Engineer: How does a binder grip an exposed strand edge beside a helix that mixes acidic and greasy side chains? That is the problem at this site on the ribonuclease E inhibitor RraB, from an unclassified Amnibacterium.

The target sequence is: MAVPIEETLPEPERGAAPADWVAENLAELEEMNGDTAESVAGDATGAVRIEFAFAAQDQDIADELAEYLETEGDYEVDVRSPETEVDEWSVHGTTPEVTVTAAGLDDWVRTMLIAGWAHGRSRLDGWSALFD

The starting minibinder is: HRYRLKSVIVEIEDLSGKIKPKNKQELAVQVFDNGKLKWIAVNRLKRPGYHEFDVNYLFEEGAIITIVVKYKVDGNFPVRIRISTTGRLEPPN

The two are predicted to dock like this:
């Protein structure tokens, strides 16, 4: 049974990320998300898995973030080495099957931004989803 | 015939040559099946250029396919955007 996306990962310890930074990054991603949650909310049958990626500063940080996501969120996570010397370590993951509302997606993105910051200032690079 | 959309390719050409990694760049790609959203990606980009999205979605015969691409960069930089797809026809089931 699918759970709400915002319930898959606990919010990291309060105060870990600057509030202004979180708010700005969330607003930027919400602008791009605009139509998504309304489309999904109009179709109440959709369970989905969301794929996401973080950029991490080094392997130790990537491994730490991956363990957090796997342990606390039960996410499927894969750490990938940089493809070139100018690229970064990355943490790719997939949520369990979830349900998505506009508010829930917003809450989840906020939690992901905070999680990245809390684990070596890792940057949330993006997410994708295939809806039923 | 049905159509399997495999990839959406977005190529962003920086016409000024002045977009730098410090410039925030975001790209969203949405795929609709008869007006209903079926696939989305929202990415922060490190650079313009070539971006490929593995969609792997099967459209039924006669479906209206809509692909929407949104690109944002902080600053006033002229760009050219080219959208293309890869895919294959599949028999009906």
């Amino acid at each position: 049974m699918a759970v709400p996306i915002e319930e898959t990962l606990p919010e990291p310890e309060r105060g870990a990320a600057p509030a202004d930074w979180v708010a700005e990054n969330l607003a930027e991603l919400e602008e791009m998300n605009g139509d998504t949650a309304e489309s999904v909310a109009g179709d109440a049958t959709g369970a989905v898995r969301i794929e996401f990626a973080f950029a991490a500063q080094d392997q130790d940080i990537a491994d730490e973030l991956a363990e957090y996501l796997e342990t606390e969120g039960d996410y499927e996570v894969d750490v990938r080495s940089p493809e070139t010397e100018v690229d970064e370590w990355s943490v790719h993951g997939t949520t369990p099957e979830v349900t998505v509302t506009a508010a829930g997606l917003d809450d989840w993105v906020r939690t992901m931004l905070i999680a990245g910051w809390a684990h070596g200032r890792s940057r949330l690079d993006g997410w994708s989803a295939l809806f039923d | 015939h049905r159509y399997r959309l495999k990839s959406v390719i977005v190529e962003i050409e920086d016409l000024s040559g002045k977009i730098k990694p410090k410039n925030k760049q975001e790209l969203a790609v949405q795929v609709f099946d008869n007006g209903k959203l079926k696939w989305i990606a929202v990415n922060r980009l490190k650079r313009p250029g070539y971006h490929e999205f593995d969609v792997n979605y099967l459209f039924e015969e006669g479906a209206i396919i809509t692909i929407v691409v949104k690109y944002k960069v902080d600053g006033n930089f002229p760009v050219r955007i080219r959208i293309s797809t890869t895919g294959r026809l599949e028999p009906p089931n």

Analyst: The complexes are models, so every structure and binding outcome here is computed rather than measured. The binder's third strand pairs with the target's edge from D125 to F131, while its second strand faces the target helix around E28 and M32.

Engineer: What does G to D at position 62, in a binder loop, do?

Analyst: Predicted binding is essentially unchanged. Neither residue has a lasting contact with the target, so the starting sequence remains the working design.

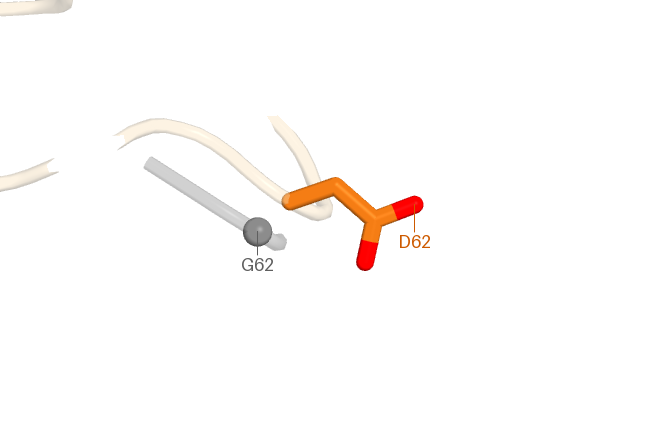
G to D at position 62 has no target residue near enough to draw; close-ups show old side chains gray, new ones orange and target residues blue. Only one of the repeated predictions is pictured each time, with dashes for its possible hydrogen bonds; a bond that most other predictions lack is treated as absent in the text.

Engineer: And Q to H at position 30 with W to I at position 39?

Analyst: That is predicted to weaken binding greatly. Binder Q30, on the second strand, grazes target D35 and T36, and binder W39, on the third, rests against target L130. The new design has no reliable pose. Losing the aromatic ring may matter, but the replacements cannot be separated.

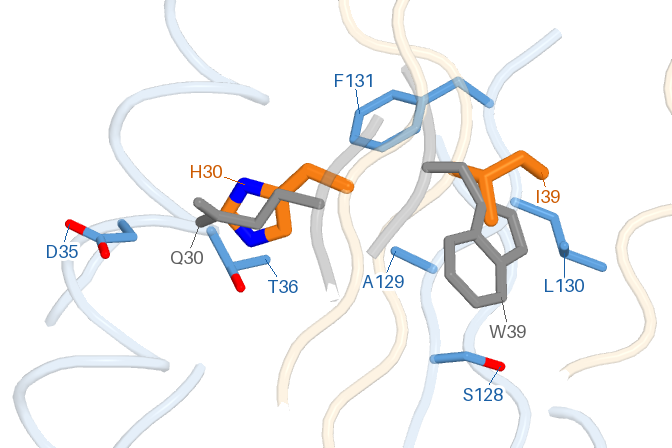
W to I at position 39 and Q to H at position 30, with target D35, T36 and S128 to F131.

Engineer: What about A to F at position 41, on the third strand?

Analyst: It is expected to hurt. Both residues touch target S128, but binder V42 loses its packing on target W127, and binder R44 loses target N25 and L29. Despite new contacts from binder Q30 and N43, the ring seems to unsettle the strand.

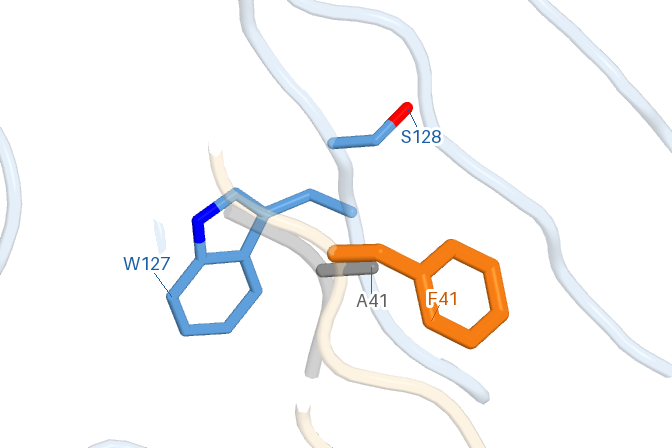
A to F at position 41, with target W127 and S128.

Engineer: Suppose we combine A to V at position 28, L to Q at position 37, V to L at position 42 and R to K at position 44.

Analyst: The modelled interaction gets much weaker. The original residues respectively touch target M32, S39 and F131, W127, and a group including N25 and E28. Lysine keeps arginine's charge but offers fewer hydrogen bonds. With no dependable pose for this design, the cause stays open.

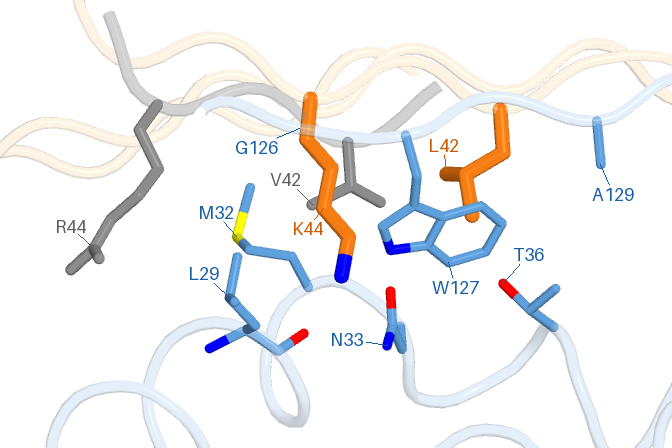
R to K at position 44 and V to L at position 42, laid onto the earlier pose, with target L29, M32, N33, T36 and W127.

Engineer: How does I to A at position 40 fare?

Analyst: It is predicted to bind better and becomes the working design. On the third strand, alanine gives up isoleucine's contacts with target T36 and F131, but keeps the packing on W127 and the backbone hydrogen bond with A129. Perhaps the smaller side chain lets the paired strands settle more comfortably.

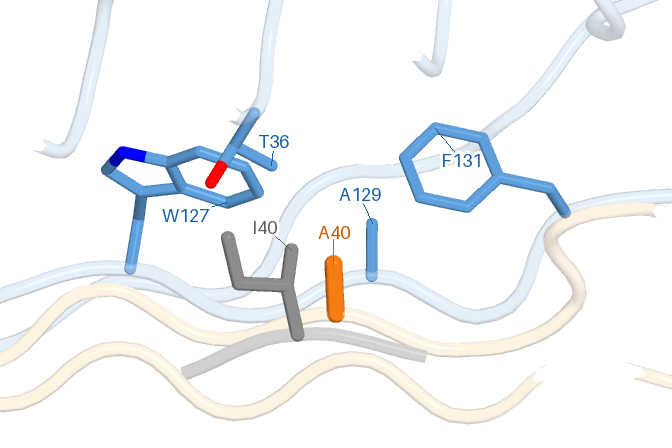
I to A at position 40, with target T36, W127, A129 and F131.

Engineer: What about E to D at position 26 with K to L at position 72?

Analyst: Predicted binding holds about level, so neither is kept. Binder D26 still touches target M32, but loses L29 and sits near the like charge of E28. On the sixth strand, binder L72 trades a salt bridge to target E31 for packing on E31 and M32. Binder K70 picks up that bridge, possibly compensating.

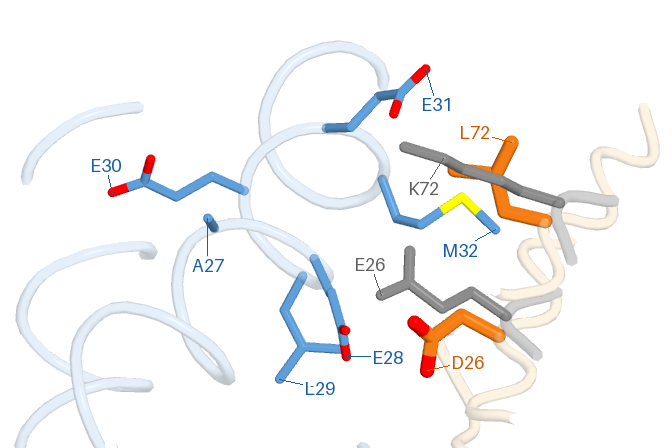
E to D at position 26 and K to L at position 72, with target E28, L29, E31 and M32.

Engineer: And K to R at position 24 with N to Y at position 43?

Analyst: The pair is predicted to strengthen binding, and both enter the working design. In its loop, binder R24 swaps a hydrogen bond to target E24's backbone for packing and a salt bridge with target E28. Binder Y43 lies against target D125, G126 and W127, which asparagine only brushes. A flat ring plausibly suits the surface left open by glycine, though either replacement could supply the gain.

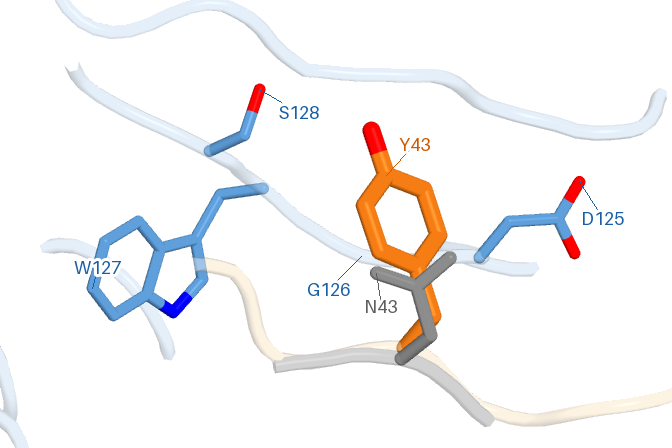
N to Y at position 43, with target D125 to S128.

Engineer: Consider E to A at position 26, A to S at position 28, W to Y at position 39 and F to K at position 77.

Analyst: These are expected to help, and all are carried forward. Binder A26 keeps contact with target M32 while removing a negative charge beside target E28, a plausible benefit. Binder S28 still touches target M32, binder Y39 covers target S128 to L130 as tryptophan does, and loop position 77 stays clear of the target. Binder R44 also gains target L29 and L124. No single replacement can take the credit.

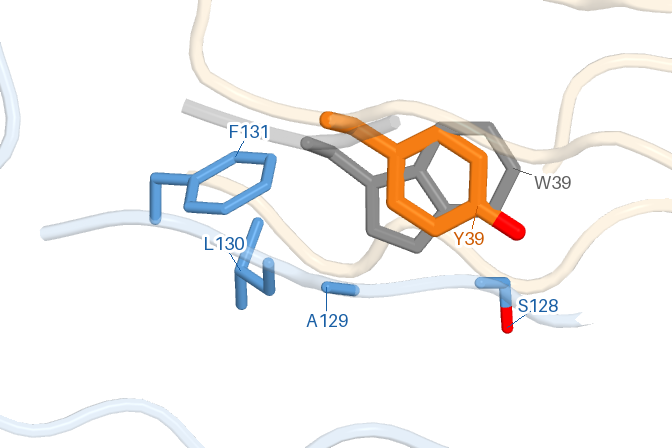
W to Y at position 39, with target S128 to F131.

Engineer: What follows from L to H at position 37, Y to V at position 43, R to H at position 44 and K to L at position 46?

Analyst: That design is predicted to bind far worse. Binder H37 shifts from target F131 toward S39, V40 and D43, and binder V43 hardly reaches the target strand. Binder H44 keeps target E28 and the D125 backbone, but loses the salt bridge and the hydrogen bonds to N25 and L124. Binder L46 touches target R123 instead of bridging to E88 and D125. Stripping positive charge from this acidic region probably contributes.

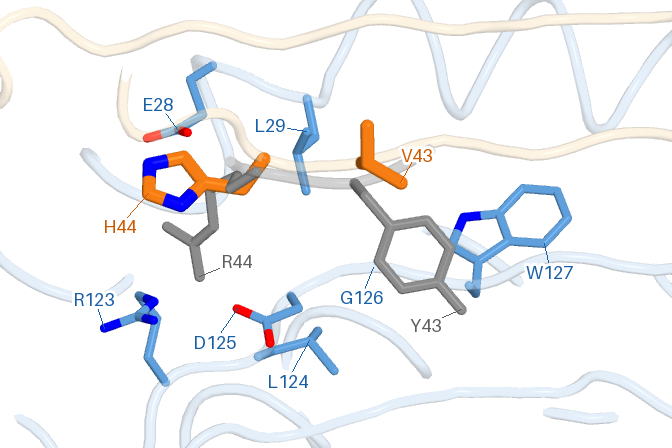
R to H at position 44 and Y to V at position 43, with target E28, L29 and R123 to W127.

Engineer: And R to K at position 47, in the loop after the third strand?

Analyst: The modelled interaction stays about the same, and the working design stands. Lysine drops the salt bridge to target D87, and binder K46 loses its bridge to target D125. These links appear dispensable.

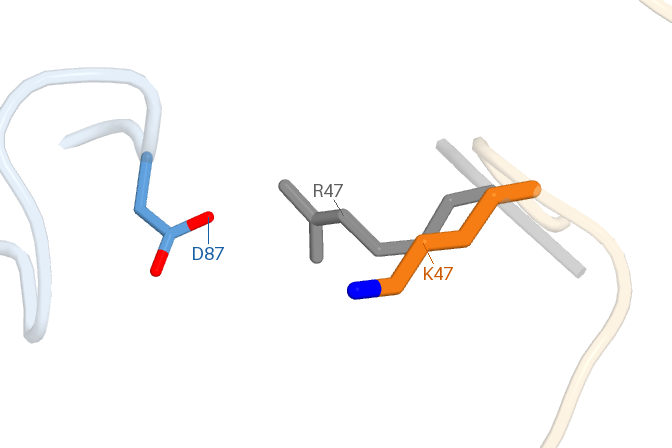
R to K at position 47, with target D87.

Engineer: How about A to I at position 26, S to A at position 28, A to I at position 40 and Y to N at position 43?

Analyst: Together they are predicted to weaken binding. Binder I26 adds contact with target E28, binder A28 keeps target M32, and binder I40 regains target T36 and F131. Binder N43, however, only skims target D125 to W127. The result fits the earlier preference for alanine at 40, without isolating it.

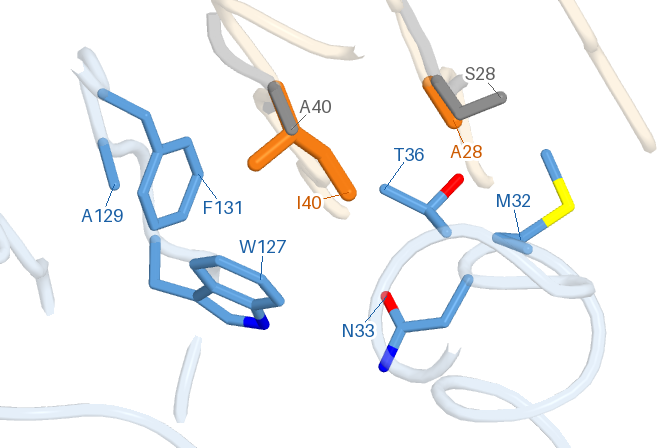
A to I at position 40 and S to A at position 28, with target M32, T36, W127 and F131.

Engineer: What do R to E at position 47 and K to P at position 70 do?

Analyst: They are expected to hurt. Binder E47 loses the bridge to target D87, though lysine loses it too without a predicted cost. Binder P70 rests on target M32, which lysine grazes, while binder R44 trades hydrogen bonds to target N25 and L124 for a salt bridge with D125. The added negative charge could be responsible, as could proline disturbing the sixth strand.

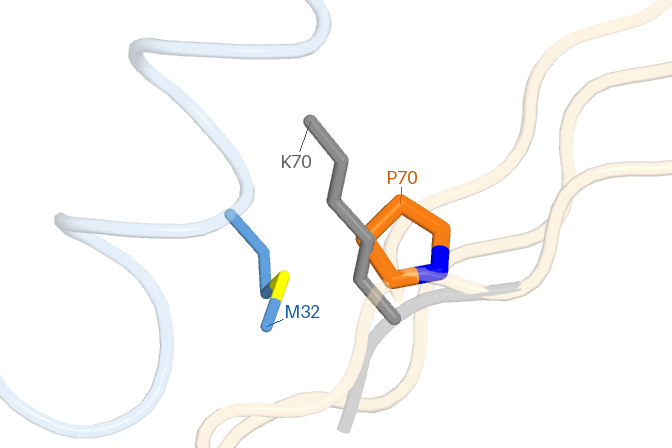
K to P at position 70, with the old binder laid onto the new pose, beside target M32.

Engineer: And S to D at position 28 with V to F at position 42?

Analyst: The modelled interaction gets weaker. Binder D28 leaves target M32 to hydrogen bond with T36. Binder F42 keeps its backbone bond with target W127, but its side chain exchanges W127 for L29. The ring may be too large between helix and strand, or the acid unwelcome beside methionine.

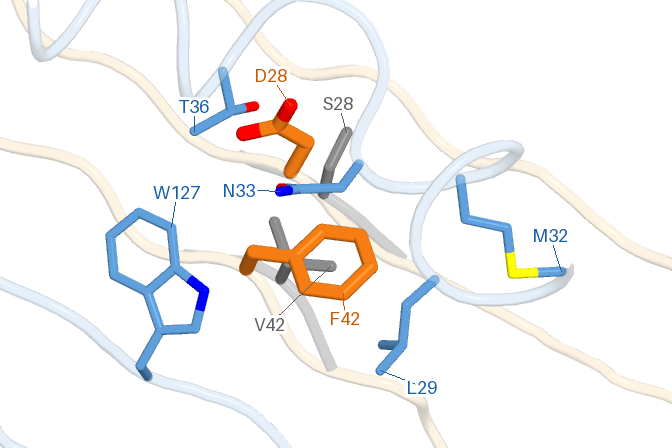
V to F at position 42 and S to D at position 28, with target L29, M32, N33, T36 and W127.

Engineer: Take R to K at position 24, A to E at position 26, S to A at position 28 and Y to N at position 43.

Analyst: Binding is predicted to weaken sharply. Binder K24 bridges to target E24 and E28, and binder A28 still meets target M32. But binder E26 again puts acid beside target E28, and binder N43 gives up the ring's packing on the target strand. Those two look the likelier costs.

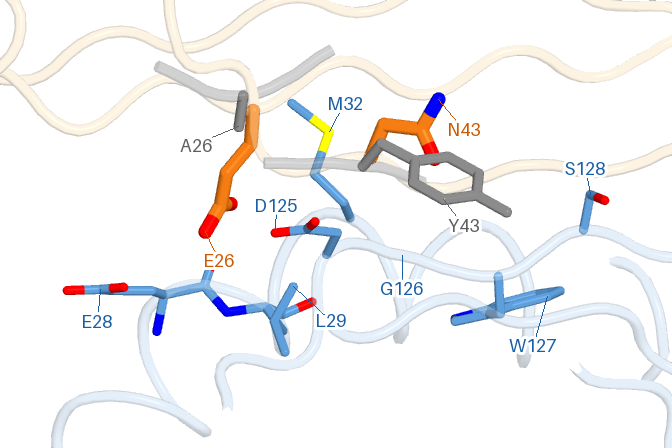
Y to N at position 43 and A to E at position 26, with target E28, M32 and D125 to S128.

Engineer: What about L to R at position 37, Y to I at position 39, V to A at position 42 and Y to F at position 57?

Analyst: This design is predicted to bind worse, even though binder R37 gains a salt bridge with target D43. Binder I39 keeps only target L130, binder A42 loses target M32 while gaining T36, and binder F57, on the fifth strand, loses target L130. Thinner nonpolar coverage may outweigh the new bridge.

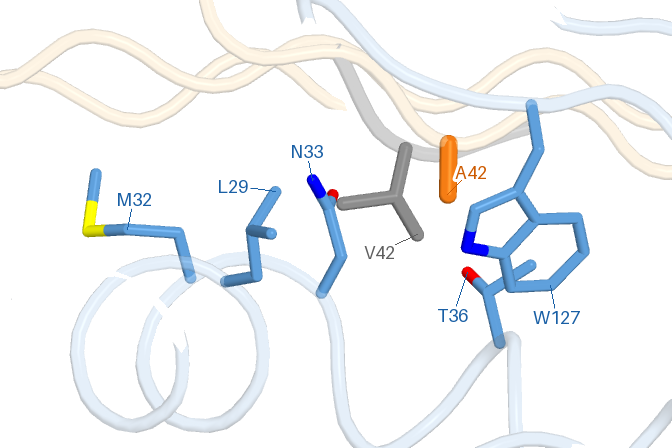
V to A at position 42, with target L29, M32, N33, T36 and W127.

Engineer: And Y to F at position 39 alone?

Analyst: It is expected to make little difference, so tyrosine stays. Both rings cover target S128, A129 and L130, suggesting that the hydroxyl adds little.

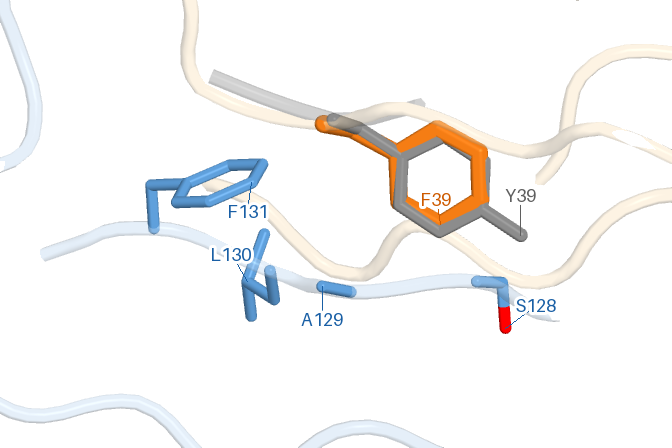
Y to F at position 39, with target S128 to F131.

Engineer: What comes of A to S at position 26, V to T at position 42, V to K at position 55 and Y to F at position 71?

Analyst: The modelled interaction becomes far weaker. Binder S26 still touches target M32, while binder positions 55 and 71 still only graze target L130 and M32, respectively. Binder T42 hydrogen bonds to target N33 but stops packing on M32 and W127, and binder Y57 loses target L130. A hydroxyl may fit poorly in valine's largely greasy niche, though it is not isolated here.

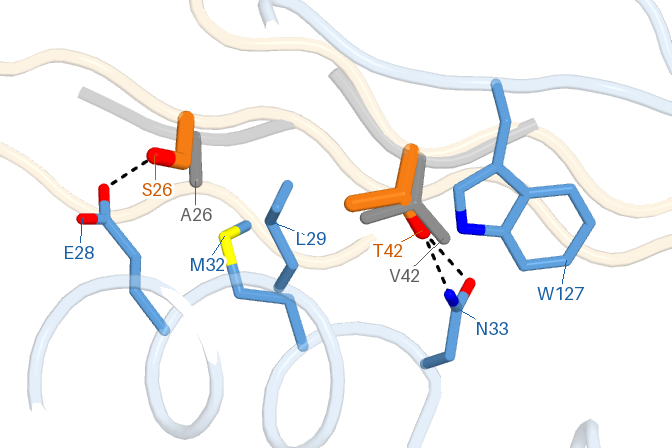
V to T at position 42 and A to S at position 26, with target E28, M32, N33 and W127.

Engineer: And L to S at position 37?

Analyst: Predicted binding hardly moves, and leucine stays. Serine leaves target T36, S39 and F131 for V40 and D43, with a backbone hydrogen bond to the latter. Binder Q30 finds target S39, while binder R44 loses its bridge to target E28. This end of the strand seems adaptable.

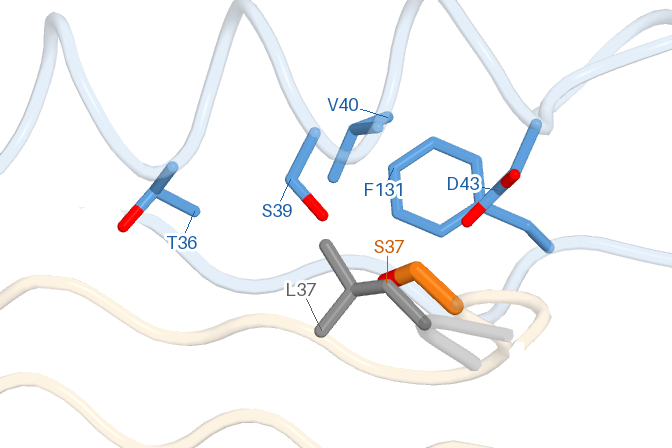
L to S at position 37, with target T36, S39, V40, D43 and F131.

Engineer: Which design comes out best overall?

Analyst: The working design, which carries R24, A26, S28, Y39, A40, Y43 and K77. It has a confidently modelled interface and is predicted to bind far better than the start.

Its sequence is: HRYRLKSVIVEIEDLSGKIKPKNRQALSVQVFDNGKLKYAAVYRLKRPGYHEFDVNYLFEEGAIITIVVKYKVDGNKPVRIRISTTGRLEPPN

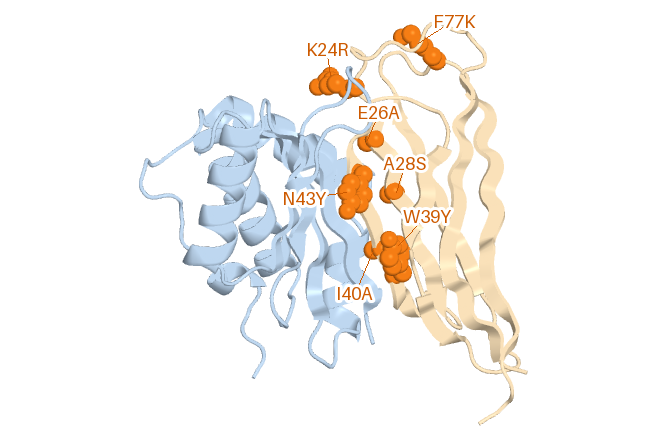
The whole final complex, with the target pale blue, the binder pale orange and side chains that differ from the start as orange spheres.

Engineer: So what does this target want from a binder?

Analyst: The predictions favor a strand whose backbone at binder positions 38, 40, 42 and 44 pairs with target F131, A129, W127 and D125. Alanine is preferred over isoleucine at binder position 40 and over phenylalanine at 41.

Mostly from combined replacements, they also favor aromatic rings at binder positions 39 and 43, valine at 42, and small uncharged residues at 26 and 28 against target M32. Binder R24, R44 and K46 complement the target's acids, while positions 37 and 47 allow some variation. The things to avoid appear to be bulk at binder positions 40 to 42, acid near target E28, and trading nonpolar packing in the middle of the paired strand for a polar contact.